# Interface swaps in an antibody Fv against a MarR family regulator

The antibody Fv covered a helical face and the neighbouring strands and loops of its target, a MarR family winged helix-turn-helix transcriptional regulator from Actinomycetes. This surface mixed small serine and threonine side chains with arginines and acidic residues.

Target sequence: MTEYRALTLLSQESSKELRIAVLAQRVGLTSTSTTRLVSRLESKGHARRDVCQDDGRGVYAVIDEPGETLLREIREPFEARVQDLLSNPVKHFPHLDADLVASALTEVSALITP

Starting Fv: VH: QVQLLESGAELARPGASVKLSCKASGYTFTNSSIQWVRQRPGQGLEWIGAIYPGSGNTRYSQKFKGKATLTADTSSSTASMQLSSLASEDSAVYYCARSDGVIAYWGQGTSVTVSS VL: DIQMTQSPSSLSASLGGKVTITCKANQDIYELLAWYQHKPGKGPRLLIYYADELESGISSRFSGSGSGRDYSFSISNLEPEDAATYYCLQDFGRPGTFGGGTKLEIK

Modelled complex:
Amino acid sequence: MTEYRALTLLSQESSKELRIAVLAQRVGLTSTSTTRLVSRLESKGHARRDVCQDDGRGVYAVIDEPGETLLREIREPFEARVQDLLSNPVKHFPHLDADLVASALTEVSALITP
Amino acid sequence: QVQLLESGAELARPGASVKLSCKASGYTFTNSSIQWVRQRPGQGLEWIGAIYPGSGNTRYSQKFKGKATLTADTSSSTASMQLSSLASEDSAVYYCARSDGVIAYWGQGTSVTVSS
Amino acid sequence: DIQMTQSPSSLSASLGGKVTITCKANQDIYELLAWYQHKPGKGPRLLIYYADELESGISSRFSGSGSGRDYSFSISNLEPEDAATYYCLQDFGRPGTFGGGTKLEIK
Repeated sequence: MTEYRALTLLSQESSKELRIAVLAQRVGLTSTSTTRLVSRLESKGHARRDVCQDDGRGVYAVIDEPGETLLREIREPFEARVQDLLSNPVKHFPHLDADLVASALTEVSALITP
Repeated sequence: QVQLLESGAELARPGASVKLSCKASGYTFTNSSIQWVRQRPGQGLEWIGAIYPGSGNTRYSQKFKGKATLTADTSSSTASMQLSSLASEDSAVYYCARSDGVIAYWGQGTSVTVSS
Repeated sequence: DIQMTQSPSSLSASLGGKVTITCKANQDIYELLAWYQHKPGKGPRLLIYYADELESGISSRFSGSGSGRDYSFSISNLEPEDAATYYCLQDFGRPGTFGGGTKLEIK
């Protein structure tokens, strides 16, 4: 989950990158924990660390193409499942109020769409 | 159960090339990187480069750009390093290591000797 | 490149004693630092990662600490098998860089 959030945040930047300190702030982790998270993503090929030559102290997390592909592969099945649930909530939740279920799924869908 | 099996010792003449291999087992090859490190006689450890089979990305120490070429074959779970234009200063023990964010598992090392 | 200054370059100690080795980086490395034991004819062995985390199967006689730029590694209750060369490695920057090494002799 945290890895998915980190990749999503990076993918949403026009530059496809964030300073480690900024990424840490947005995912709710320390800079140390965020650096460890990015190191794991890098080992998997989904992201990388980059150092600003002029600063020497500015380290960025940058999403790579395999990370973008992973996000698309995860997002599409999830969104398709949510649309299926919204299109026929009585089928999937036969013992619940259809309006309540549709309202709940709509709220969840709004949280995951850009 | 993680194992990195390195190829055997190499003896080469100056100007030649050698290709060292590192066969990985006991983990998902594309979920980790392979790091390459050398130790010259009487010297400390030097980082050469890394390959990330999941992305196909490579990274090289500036010193080893043009000297080392890293490849990976995911079908055989084998990482390889080609050393070109060998010189006497390239005589060393070369290690491969696996990293999943921590470089924890190392091969035994491959000795390369460059002599005229 | 991030420079790692490891001290001392060598030391000698008695069985049952304690030694401490230091590494200093020329910039913050956010605890992405590991300590390795290296013996001739063998690959390096990971002892400590993330500055202070003991690797599985490694004796608690080994310990690490530090943050920012300054890191320490200690071995307590020295045993003959601890004679080796020890290296720190930073894996925060690219390229990764090793300290110069510390050769430990047990007298």

All structures and binding outcomes came from prediction, and none was measured. Numbering is sequential along each chain. Binder residues carry a VH or VL prefix, and unprefixed residues belong to the target. Each variant was compared with the parent sequence, the best design up to that point.

## 1. VL L32M and VL F92Y

Together, VL L32M and F92Y were expected to enhance affinity, and both were carried forward. VL Met32 kept the leucine's contact with Thr35 and also reached Arg36, plausibly because methionine is longer and more flexible. VL Tyr92, like the phenylalanine, lay against Thr35 and Val59 and made a backbone hydrogen bond to Arg49.

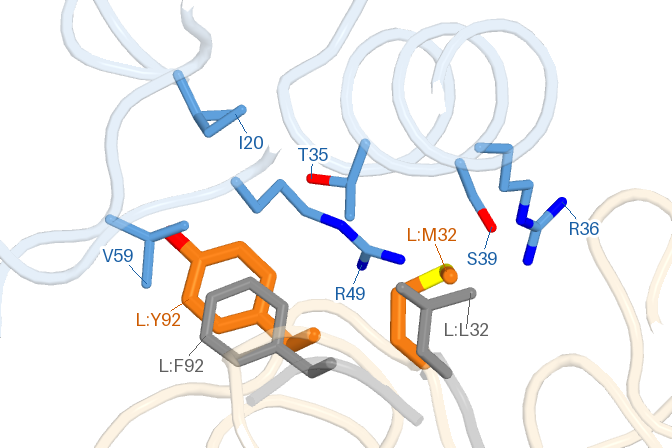
VL F92Y and L32M near Thr35, Arg36, Arg49 and Val59, with old side chains gray, new ones orange and target residues blue. The close-ups each come from a single predicted structure, whose polar contacts are dashed; the text counts only contacts that most of the models share.

## 2. VH S99D and VL R94K

Pairing VH S99D with VL R94K was expected to reduce affinity. In the parent sequence, VH Ser99 only grazed Ser43, while VL Arg94 formed a salt bridge with Glu42 and rested against the like-charged Arg49. The variant could not be placed reliably on the target, leaving the cause unresolved.

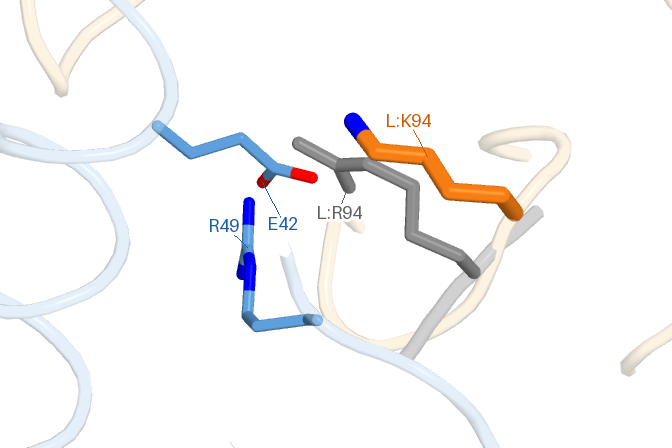
VL R94K beside Glu42 and Arg49.

## 3. VH T30E and VL D91Y

VH T30E with VL D91Y was expected to reduce affinity sharply. VH Thr30 had scarcely met Lys44, but VL Asp91 had held Arg49 through both a salt bridge and a backbone hydrogen bond. No dependable pose emerged, although trading that carboxylate for a bulky neutral ring seemed the likelier cause.

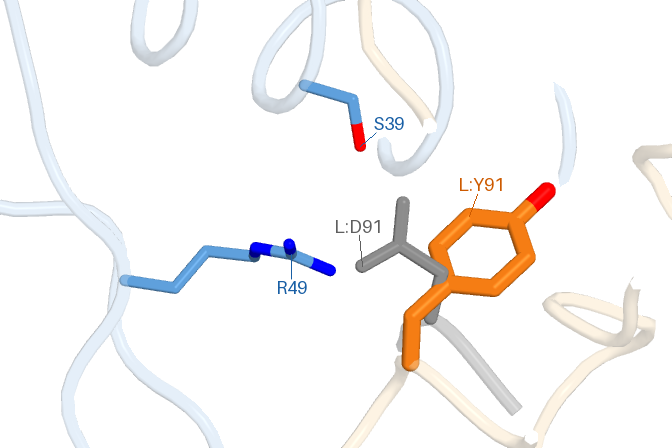
VL D91Y beside Ser39 and Arg49.

## 4. VH N57V and VL Y30T

Reduced affinity was expected from VH N57V with VL Y30T. VH Asn57 had hydrogen-bonded to Asp64, and VL Tyr30 had leaned on Ser31. The new contacts were uncertain, but valine has no polar side-chain group and threonine lacks tyrosine's reach, so either swap could have contributed.

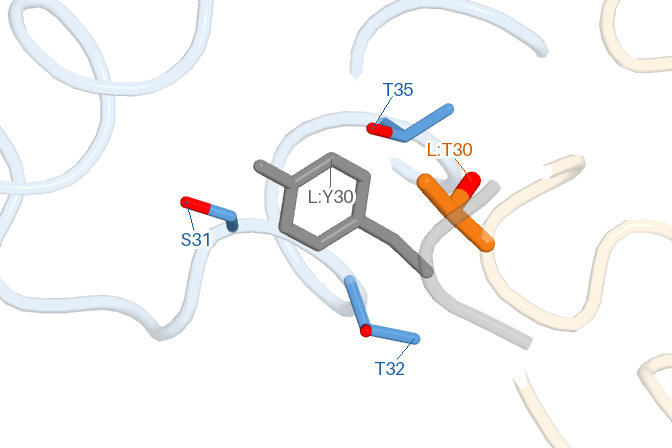
VL Y30T near Ser31, Thr32 and Thr35.

## 5. VH Y52A and VL R94L

VH Y52A and VL R94L were expected to leave affinity about unchanged and were not kept. VH Ala52 only brushed Glu42, where the tyrosine had packed, and VL Leu94 gave up the salt bridge to that residue. VH Arg59 switched its own salt bridge from Asp50 to Glu42 and lost a hydrogen bond to the Arg49 backbone. This replacement partner for Glu42 may have offset the losses.

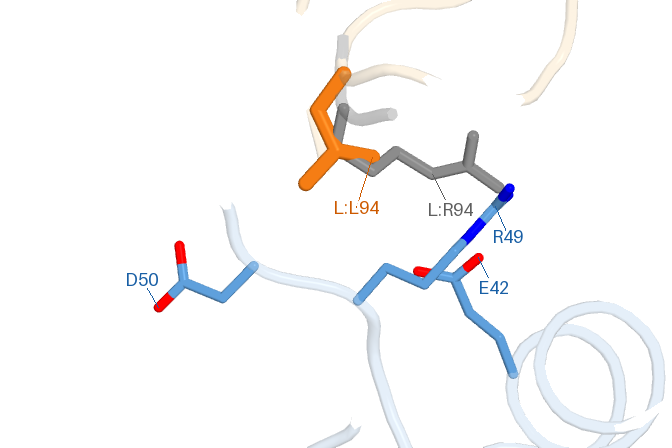
VL R94L near Glu42, Arg49 and Asp50.

## 6. VL Y30T and VL Y50G

Combining VL Y30T and Y50G was expected to reduce affinity greatly. The two tyrosines had covered Ser31 and Arg36, respectively. The variant had no convincing placement, perhaps because threonine and glycine could not replace the packing surface of two aromatic rings.

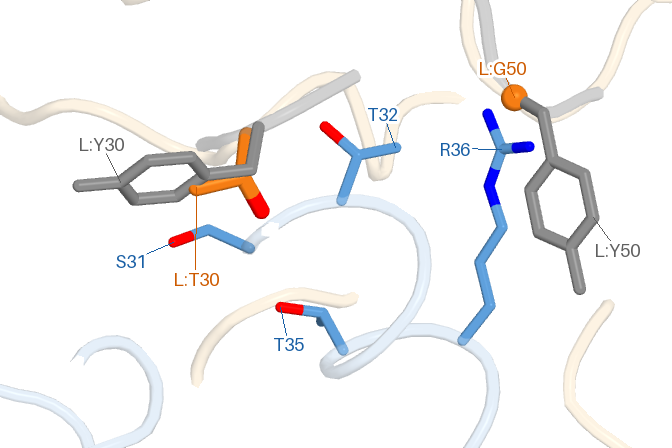
VL Y30T and Y50G laid onto the earlier design's pose, near Ser31, Thr32, Thr35 and Arg36.

## 7. VL D91Y and VL Y92Q

A large reduction in affinity was expected for VL D91Y with Y92Q. Both original residues had made backbone hydrogen bonds to Arg49, with VL Asp91 adding a salt bridge and VL Tyr92 covering Thr35 and Val59. The new pose was unreliable, but losing a charge and its neighbouring ring probably undermined this part of CDR-L3.

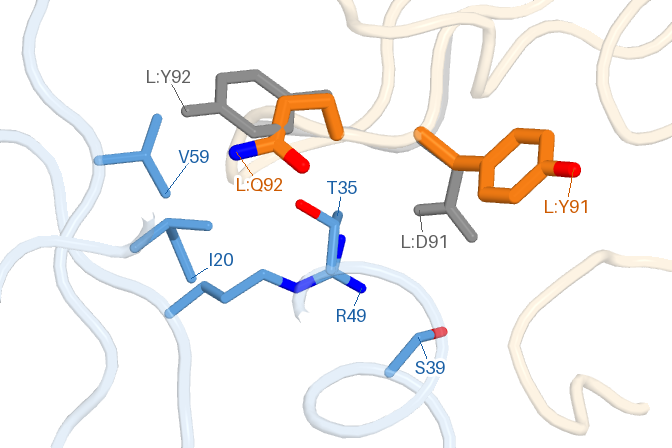
VL Y92Q and D91Y laid onto the earlier design's pose, near Thr35, Ser39, Arg49 and Val59.

## 8. VL Y30M and VL E31I

The swaps VL Y30M and E31I were expected to reduce affinity markedly. VL Tyr30 had contacted Ser31, and VL Glu31 had hydrogen-bonded to Thr32. Two nonpolar replacements may have suited these target hydroxyls poorly, though no trustworthy pose was available to show it.

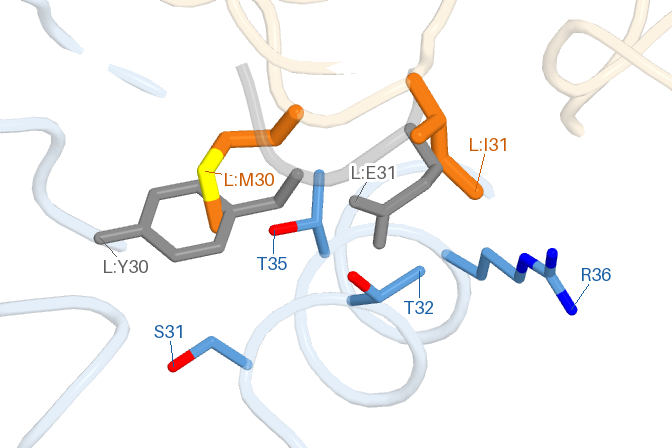
VL Y30M and E31I near Ser31, Thr32, Thr35 and Arg36.

## 9. VH N31T and VH D100N

Little change in affinity was expected from VH N31T with D100N, so the parent sequence stood. VH Thr31 remained at the fringe of Ser43 and Lys44. VH Asn100 made a backbone hydrogen bond to Ser43, where the aspartate had only skimmed Arg40 and Ser43. The lost charge apparently mattered little.

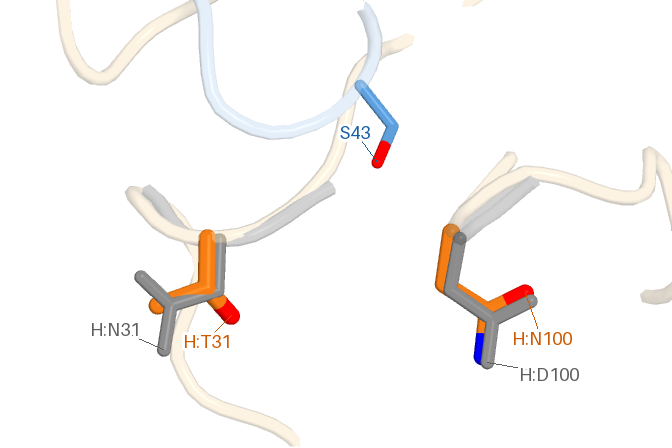
VH D100N and N31T beside Ser43.

## 10. VH N31S and VH Y52R

VH N31S plus Y52R was expected to reduce affinity severely. VH Asn31 had made only marginal contact with Ser43 and Lys44, while VH Tyr52 had rested on Glu42. Arginine might have paired with that glutamate, yet no credible pose resulted. Because alanine had been tolerated here in variant 5, the added length or charge was a likelier problem than the missing ring.

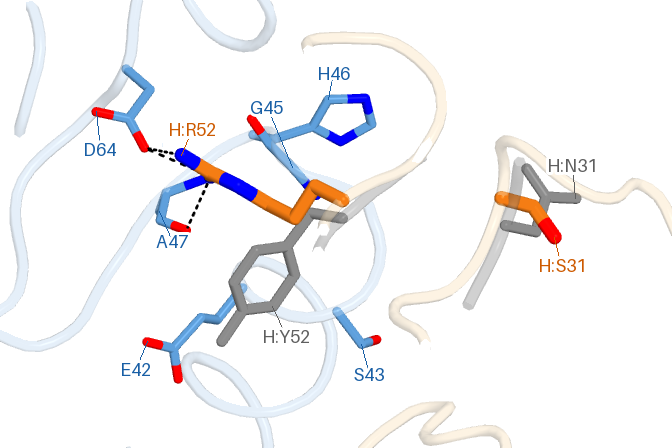
VH Y52R and N31S near Glu42, Ser43, Gly45 and Asp64.

## 11. VH G54N and VL E31D

VH G54N and VL E31D were expected to enhance affinity, and both entered the parent sequence. VH Asn54 hydrogen-bonded to the backbone of Lys44, which the glycine had hardly reached, while the shorter VL Asp31 lost the bond to Thr32.

Nearby, VH Tyr52 gained contact with Gly45 and VH Arg59 formed a salt bridge with Glu42. VH Ser55 stopped packing against Gly45 and Pro66, and VH Asn57 released Asp64. The new CDR-H2 contacts appeared to outweigh the losses, although neither swap was tested alone.

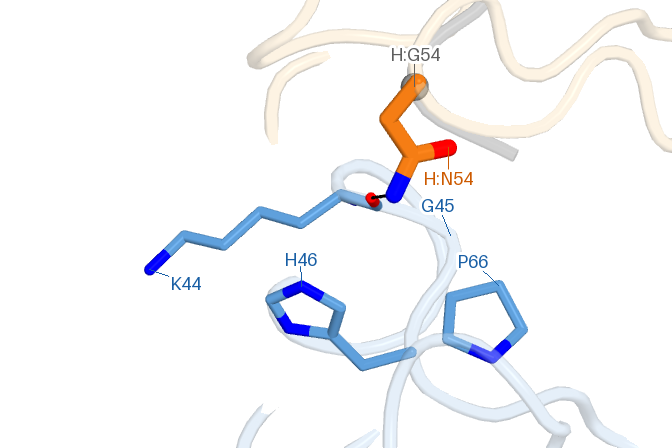
VH G54N near Lys44, Gly45, His46 and Pro66.

## 12. VH A104G and VL G96P

VH A104G with VL G96P was expected to enhance affinity greatly, and both swaps were retained. Neither position touched the target steadily before or after, so direct contacts did not explain the result. Proline restricts a backbone and glycine loosens it, which may have changed how the CDR3 loops were presented.

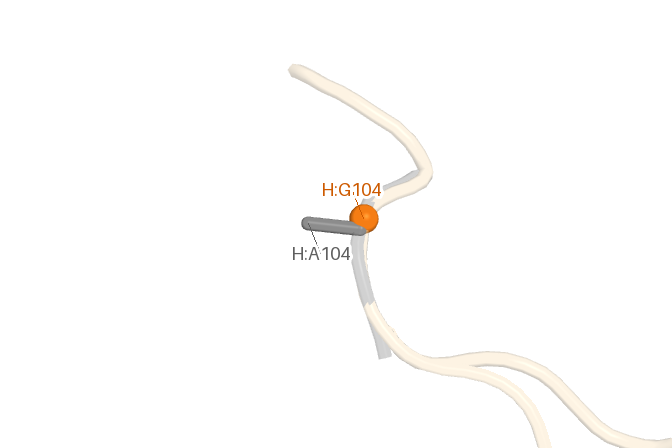
VH A104G, with no target residue close enough to be drawn.

## 13. VH S33T and VL Y30A

A steep reduction in affinity was expected from VH S33T with VL Y30A. VH Thr33 preserved the serine's packing and backbone-to-backbone hydrogen bond with Ser43. VL Ala30 lost the ring's contact with Ser31 and merely grazed Thr32 and Thr35. Elsewhere, Ser43 lost its packing with VH Tyr52 and its bond with VH Asp100, and the salt bridge from VH Arg59 to Glu42 broke. The missing ring, crowding by threonine's extra methyl group, or both could have been responsible.

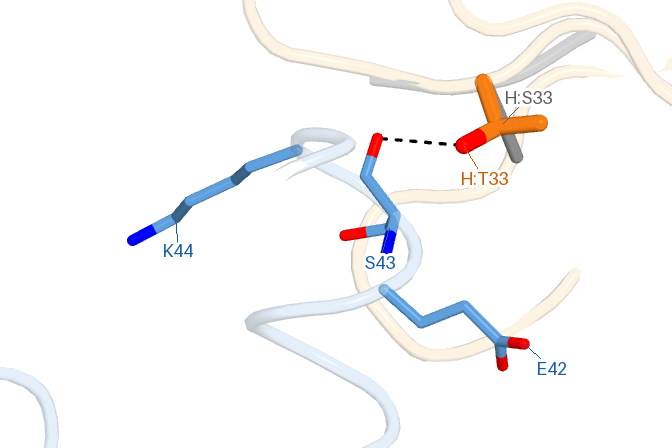
VH S33T near Glu42, Ser43 and Lys44.

## 14. VH R59T and VH G101Q

VH R59T and G101Q were expected to reduce affinity. VH Thr59 made no steady contact, forfeiting salt bridges to Glu42 and Asp50 and a hydrogen bond to the Arg49 backbone. VH Gln101 packed against Ser39 and Arg40 and kept the glycine's backbone bond to Ser39, but lost the one to Ser43.

The backbone bond between VH Ser33 and Ser43 passed to VH Ser32, and VH Tyr52 stopped packing against Ser43 and Gly45. Renewed contacts with Pro66 and Asp64 apparently did not compensate.

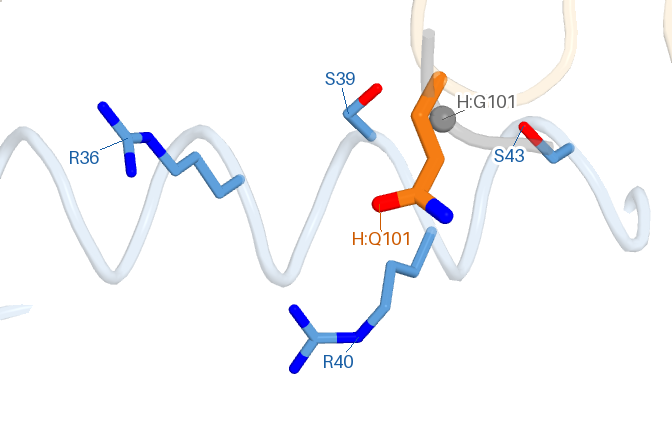
VH G101Q near Arg36, Ser39, Arg40 and Ser43.

## 15. VH N54G and VH G101S

VH N54G with G101S was expected to reduce affinity strongly. VH Gly54 lost the bond to the Lys44 backbone, while VH Ser55 and VH Asn57 recovered their earlier contacts. VH Ser101, like glutamine, packed against Ser39 and Arg40 but dropped the bond to Ser43. VH Ser33 also lost its bond to Ser43, and VH Arg59 its salt bridge to Glu42. Even a small side chain at VH position 101 may have disturbed the close backbone fit against the helix.

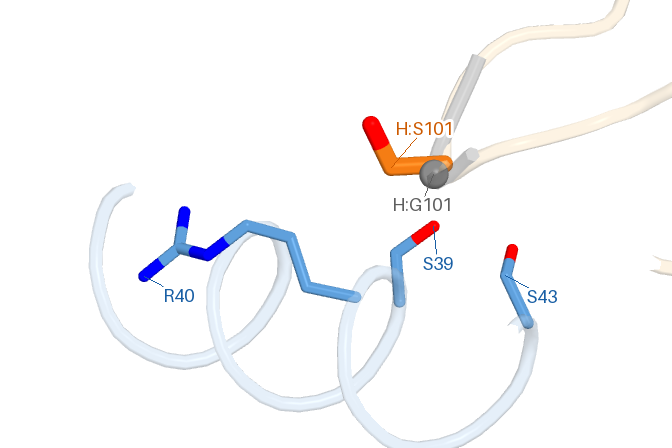
VH G101S near Ser39, Arg40 and Ser43.

## 16. VL Y50H and VL Y92F

Affinity was expected to stay about level with VL Y50H and Y92F, and neither was adopted. VL His50 still lay against Arg36, and VL Phe92 kept the contacts with Thr35, Val59 and Arg49. VL Asp31 gained packing with Thr32, and VL Glu53 a salt bridge with Arg36. At both swapped positions, the ring seemed to matter more than the hydroxyl.

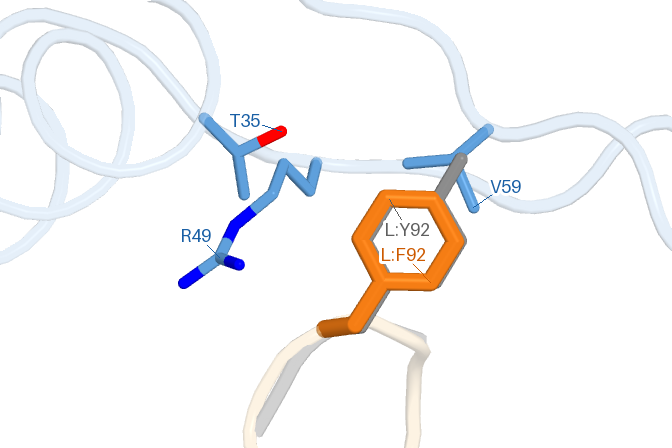
VL Y92F near Thr35, Arg49 and Val59.

## The resulting design and what the predictions favored

Variant 12 was the best overall and was expected to bind far more strongly than the starting Fv. It carried VH G54N and A104G together with VL E31D, L32M, F92Y and G96P.

Final Fv: VH: QVQLLESGAELARPGASVKLSCKASGYTFTNSSIQWVRQRPGQGLEWIGAIYPNSGNTRYSQKFKGKATLTADTSSSTASMQLSSLASEDSAVYYCARSDGVIGYWGQGTSVTVSS VL: DIQMTQSPSSLSASLGGKVTITCKANQDIYDMLAWYQHKPGKGPRLLIYYADELESGISSRFSGSGSGRDYSFSISNLEPEDAATYYCLQDYGRPPTFGGGTKLEIK

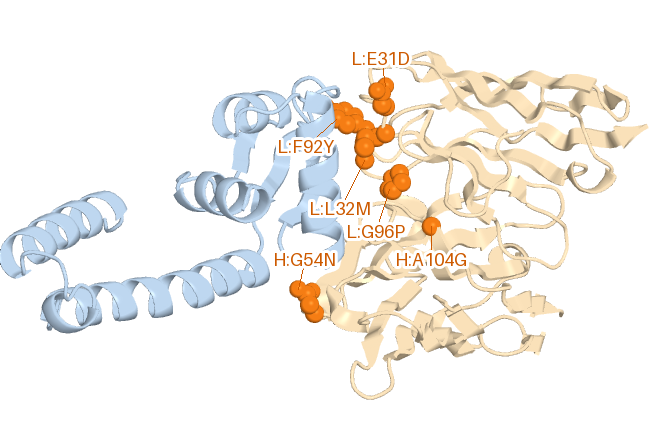
The whole final complex, with the target pale blue, the binder pale orange and side chains that differ from the start as orange spheres.

Because swaps came in pairs, preferences at single positions remained inferences. In VL, the predictions favored rings over the helix and adjoining strand: VL Tyr30 on Ser31, tyrosine or histidine at VL position 50 on Arg36, and tyrosine or phenylalanine at VL position 92 on Thr35 and Val59. They also favored flexible VL Met32 against Thr35 and acidic VL Asp91 opposite Arg49.

In VH, they favored a close backbone approach to Ser39 and Ser43, supplied by VH Gly101 and VH Ser33. Polar VH Asn54 suited the Lys44 backbone, and basic VH Arg59 spanned Glu42 and Asp50. Away from the contact surface, VH Gly104 and VL Pro96 were favored as a pair.

The predictions argued against replacing VL Tyr30, stripping the rings from VL positions 50 or 92, or putting tyrosine at VL position 91. They likewise disfavored arginine at VH position 52, a short residue at VH position 59, and a side chain, even a small one, at VH position 101.